# Fitting a minibinder to GDP-mannose pyrophosphatase

An exposed patch of strand and loop poses an awkward chemical problem. A binder has to cover its nonpolar side chains while giving the nearby charges and backbone groups partners as good as the water they lose. Here the patch belonged to GDP-mannose pyrophosphatase from a Saprospiraceae bacterium, and the binder had 64 residues.

Target sequence: MSTEEDTNASVIKPWDLVRSESGPDLPLFEVELRHMKNPRNQSLLKAVVLKCADTVNVVALTPAKALILVDQFRFGINEVISELPAGLIDDGEEPLEAAKRELLEETGYVADRWIYAGSSYLNPAYVNNKCHHYLALNAVRISDPKLDSTEDVSVRIINDFTAQGLFEQDVIIDAIGVAALSKIRSHLPPSQ

Starting binder sequence: MESLLREIAELIDEVGEDFSDEELRVIVRYFLKEYMKENGLDDDEVEEQLEDLFERLKRILREN

A model of the two together, with the target as the first chain:
């Protein structure tokens, strides 16, 4: 059979696309129904792919090293939770510009140092977008939040935190928030 | 530059918060970078002007 001992290679092959069709017209997502052929056994599968814009989120710290979060109601779990400031990247907008805009719009804060910490896929099993993660340092509030009619968001400030503590105490419970905090740790002192 | 600093001072009064010197420097830096960007100017020189503009802002704030 193969050179499975090669630690850099996978024996899994991409499936062949037989054809594609549009699914239901939905807000937020474009739905693609992909008819795929399994390379192992030639069976056919109709796979659902949800297409949407990439997002950003921001680990924003004040000069006092307090973390800026937002509280909002999430339809998917029918609960209010705390999350990092975040939003969709607009057409033609660079990820960093989106991160600055979302921080200002949702919280009223600006920051003077920005560090890109990479990206994470939301759910590659059936969603094609990813989130770009930013660390924003020396965040200062210069306005009230500027929310549109579809938003209801309040600012929450967390003092004296560690990423580990936020996870263990369930302050941050969304996977993309956990990913952002995990990825920015290499840019912080060990006690953060 | 004087008009920019007075606009910043007005914004600070509207926000109504007591900003530390460190926070004021962040605010000045932010608006100076936006000013440079809006005017197609290279913002590499922002740090050269920052301390002077920050001290001038503090003077304006004390006058109000």

All structures were modeled, and the effects on binding are computed estimates that no experiment has tested.

At the start, binder V15 in helix 1 and I27, Y30 and F31 in helix 2 surrounded target I142. Target V140 lay against F19, in the loop between those helices, and E23, V26 and I27 in helix 2. Binder E17 and R29 formed salt bridges with target R141 and D112, respectively. Every mutation was made in the binder and compared with the baseline, the best design up to that point.

## F19L and V26A

This pair was disfavored by the calculation, and the binder could not be placed reliably. Both mutations shrank side chains touching target V140, so thinner coverage of that valine is a plausible cause.

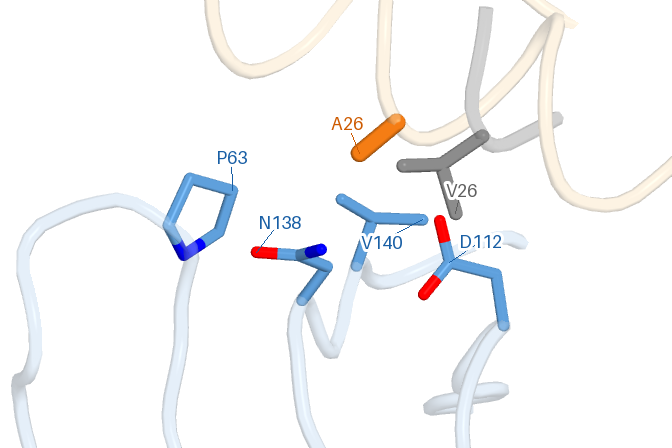
V26A near target D112 and V140, with the old side chain gray, the new one orange and target residues blue. These views use one predicted model apiece and draw its polar contacts as dashes; the text goes by what most predictions agree on, which may be fewer bonds.

## E23I and V26I

The calculation disfavored these helix 2 isoleucines and left the binding mode uncertain. Both original residues had touched target V140. The replacements were more hydrophobic, but their branched shapes may have fitted poorly.

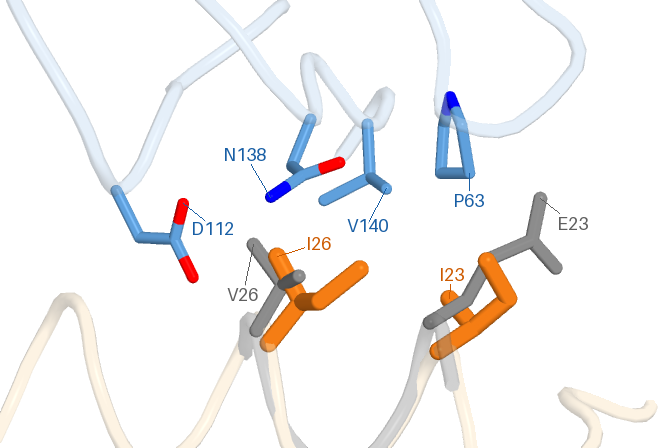
E23I and V26I with target P63, D112 and V140.

## F19D and E23D

Two aspartates were strongly disfavored, with no dependable placement. A ring and a longer acid had rested against target V140, and short carboxylates probably offered it too little nonpolar surface.

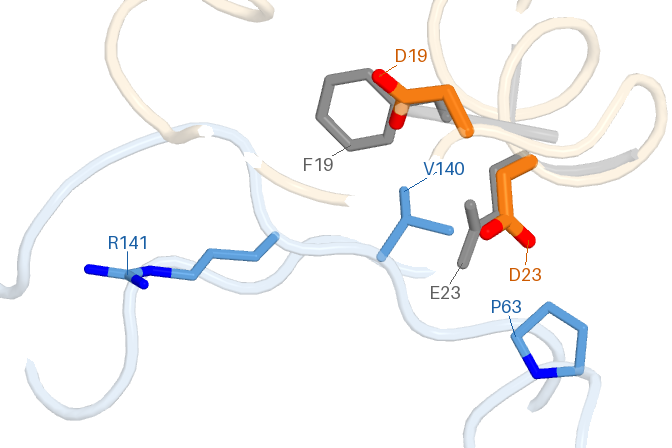
F19D and E23D around target V140 and R141.

## F19W, R29H and Y30E

This design was also heavily disfavored, and its docking was unresolved. Histidine was unlikely to preserve the salt bridge to target D112, glutamate replaced a ring covering target V110 and I142, and tryptophan added bulk by V140. Any of these could have contributed.

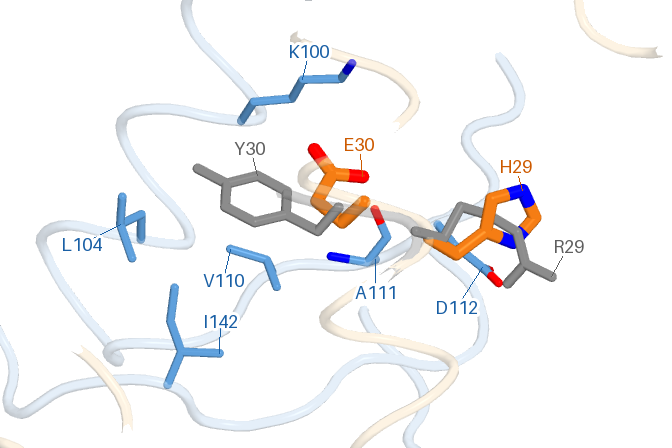
R29H and Y30E near target V110, D112 and I142.

## V15M and F19Y

The calculation strongly favored this pair, which became the baseline. Valine had reached only target I142, whereas the longer, flexible M15 lay along R141, I142 and S143. Y19 kept the ring against target V140 and added a hydrogen bond to the backbone of R141. Both extended the interface, though their shares of the gain were not separated.

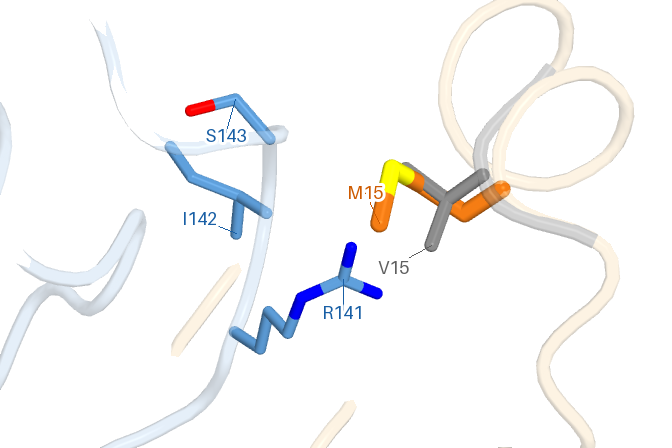
V15M beside target R141, I142 and S143.

## E17R and I27L

These mutations were disfavored. R17 put a positive charge near target R141 in place of a salt bridge. L27 kept target V140 but lost I142, as did binder Y30 and F31, suggesting that repulsion, altered shape or both had loosened the hydrophobic cluster.

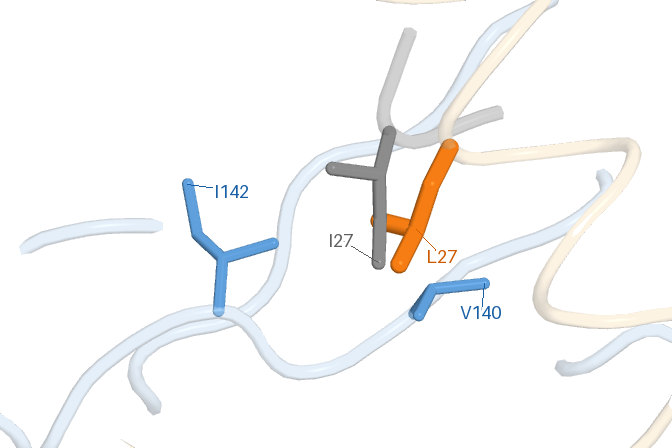
I27L with target V140 and I142.

## L11F, E17Q and F31L

The calculation disfavored this combination by a wide margin. In the baseline, helix 1 residue L11 also touched target I142. F11 only grazed it, and L31 had no persistent target contact. Neutral Q17 gave up the salt bridge to target R141, so both packing and charge pairing suffered.

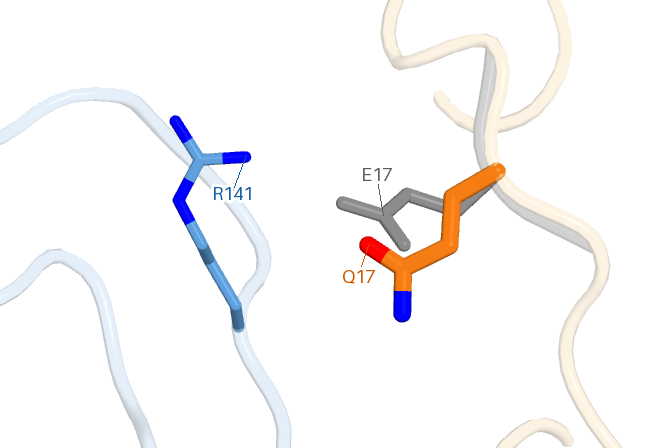
E17Q beside target R141.

## Y19F, E22Q and I27M

The calculation was essentially indifferent, and the baseline stayed. F19 lost the backbone hydrogen bond, and binder M15 slipped off target S143. Meanwhile Q22, in helix 2, kept target P63 and gained a hydrogen bond to N138, while M27 preserved contact with V140 and I142. Gains and losses may have canceled.

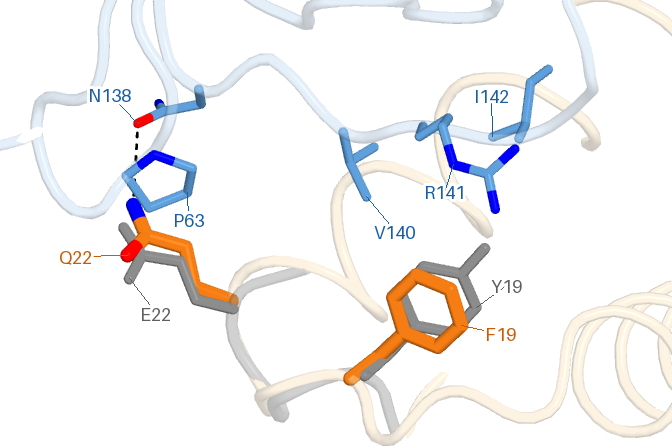
Y19F and E22Q among target P63, N138, V140 and R141.

## L11A, M15Q and E22D

This design was disfavored. A11 scarcely reached target I142, the more polar Q15 held I142 and S143 but lost R141, and the shorter D22 fell away from P63. The interface seems to have thinned at both ends.

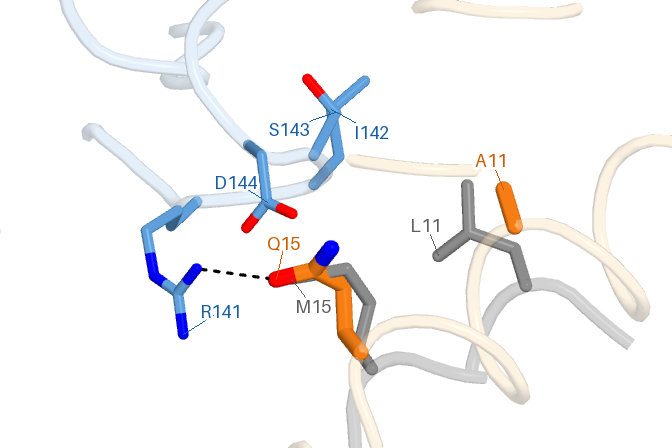
L11A and M15Q near target R141, I142 and S143.

## L11W, V26I and I27V

Together these were strongly disfavored. W11 still met target I142, but the smaller V27 hardly touched V140 or I142. I26 traded target D112 for N138, and binder R29 lost its packing against D112. Poorer filling at the center was a likely cost.

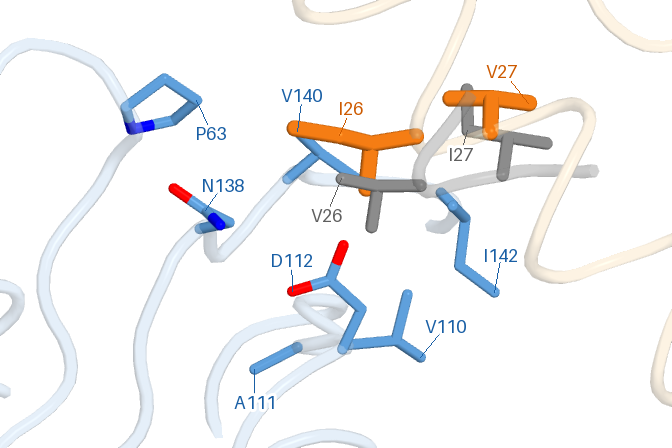
V26I and I27V with target D112, N138, V140 and I142.

## L11V and E23Y

The calculation disfavored this pair. V11 retained target I142, and Y23 added target P63 to the existing V140 contact, so the contacts do not explain the result.

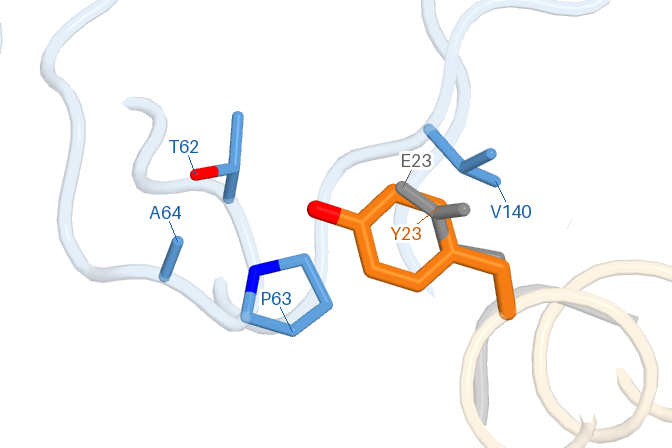
E23Y near target P63 and V140.

## I27K, Y30F and F31M

This triple mutation was sharply disfavored and gave no trustworthy complex. All three original residues had touched target I142. A lysine charge between target V140 and I142 is the obvious suspect, although losing the hydroxyl at 30 or the ring at 31 may also have mattered.

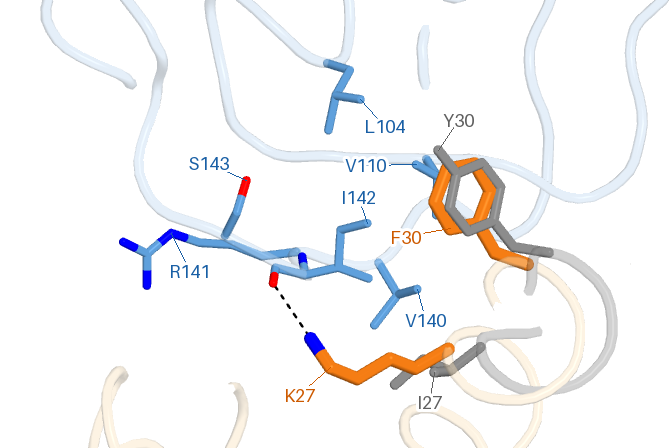
I27K and Y30F near target V110, V140 and I142.

## S3E, E22F and E55Q

These were favored by the calculation and carried forward. F22 lay against both target P63 and N138, where glutamate had reached only P63, although binder R29 lost its packing against target D112. An aromatic face suits a proline ring, making F22 the likeliest contributor. Positions 3 in helix 1 and 55 in helix 3 made no lasting target contact, but indirect effects remain possible.

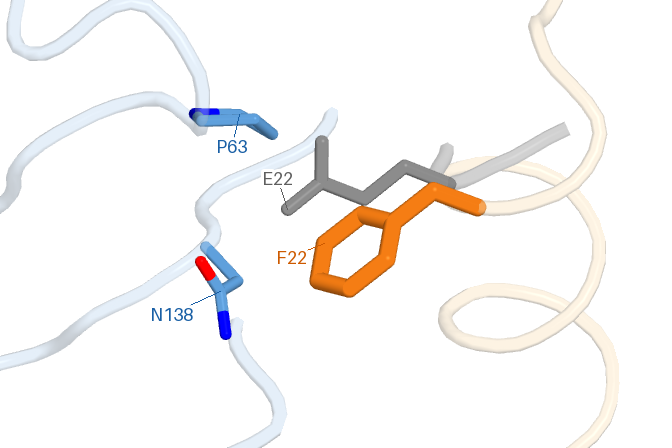
E22F with target P63 and N138.

## E23N and V26P

The calculation strongly disfavored this pair, and no clear binding mode emerged. Both positions had covered target V140. Proline lacks the amide hydrogen that a helix uses, and asparagine is a poor helix former, so helix 2 may have been distorted.

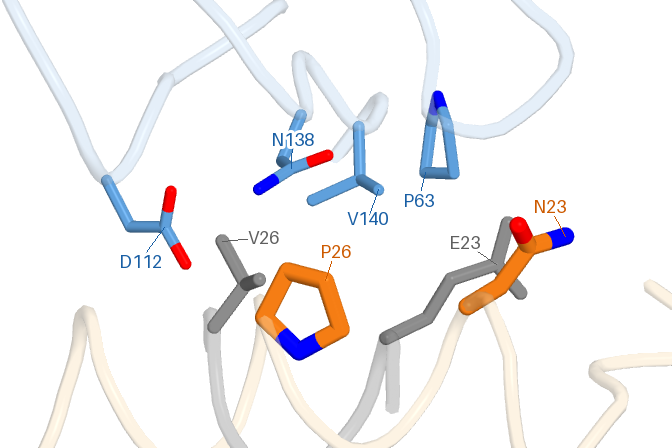
E23N and V26P near target D112 and V140.

## E17Y, F22N and V26A

This design was markedly disfavored. Y17 abandoned the salt bridge to target R141, binder M15 also lost that residue, and N22 kept only P63. A26 touched target N138 and V140 but no longer D112. New contacts, from binder E23 to target P63 and from R29 and K33 to target D112, apparently did not compensate.

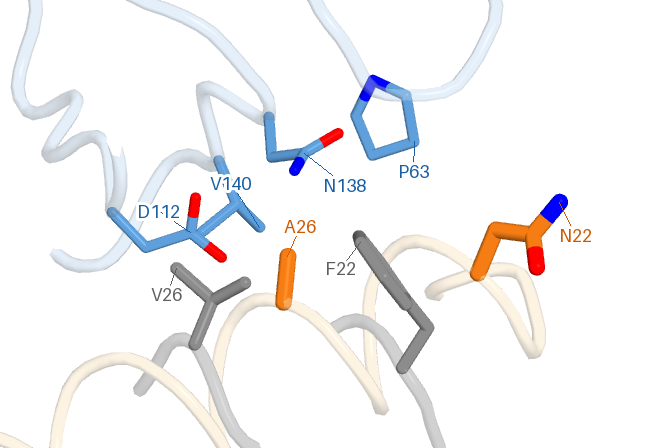
F22N and V26A with target P63, N138 and V140.

## L5V, L11V and K33R

The calculation favored this set, and it became the baseline. In helix 2, R33 hydrogen-bonded to the backbone of target D112, where lysine had made no stable contact, and binder R29 regained its packing against D112. Arginine's reach and multiple donors plausibly helped. In helix 1, V5 stayed off the target and V11 only brushed I142. L11V had also appeared in a disfavored design, so its own effect was unclear.

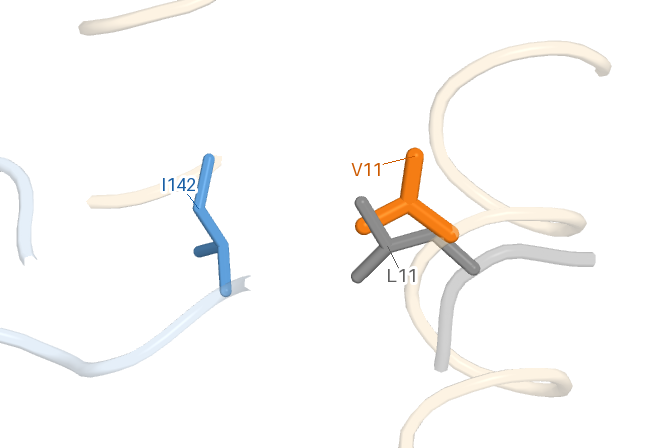
L11V beside target I142.

## Y19Q, R29N and Y30I

These mutations were strongly disfavored, leaving the binder's position in doubt. They removed the rings that had covered target V140, V110 and I142, along with the charge paired with D112. The smaller replacements probably could not supply the same surface or reach.

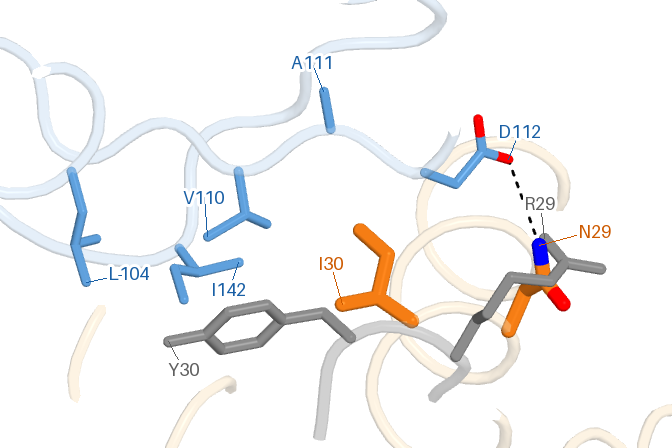
R29N and Y30I near target V110, D112 and I142.

## What the target asks of a binder

The best design was the baseline established by L5V, L11V and K33R, which also carried V15M, F19Y, S3E, E22F and E55Q. The calculation strongly favored it over the start and modeled its interface with confidence.

Final binder sequence: MEELVREIAEVIDEMGEDYSDFELRVIVRYFLREYMKENGLDDDEVEEQLEDLFQRLKRILREN

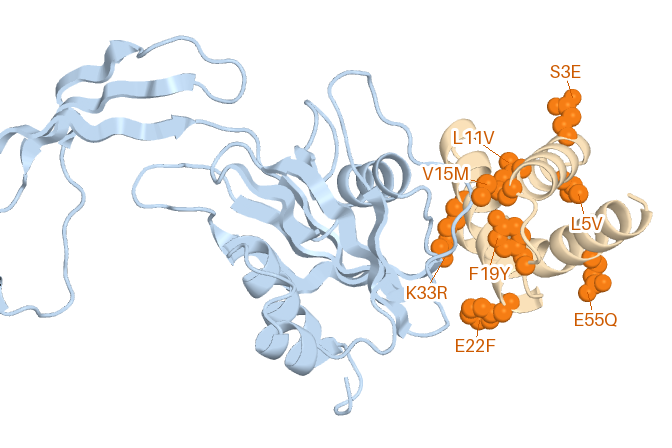
The final complex, with the target pale blue, the binder pale orange and side chains changed from the start as orange spheres.

Because mutations came in groups, individual preferences are inferences. The predictions favor close nonpolar coverage of target V140 and I142: a long, flexible methionine at binder position 15, a compact valine at 26, isoleucine or possibly methionine at 27, and aromatic rings at 19, 30 and 31. Tyrosine at 19 can also bond to the target backbone, while glutamate at 23 helps cover V140.

Around that center, they favor an acid at binder 17 for target R141, an aromatic ring at 22 for P63 and N138, and arginines at 29 and 33 for the side chain and backbone of D112. They argue against shrinking the central side chains or introducing charge among them, breaking either salt bridge, and placing proline within helix 2.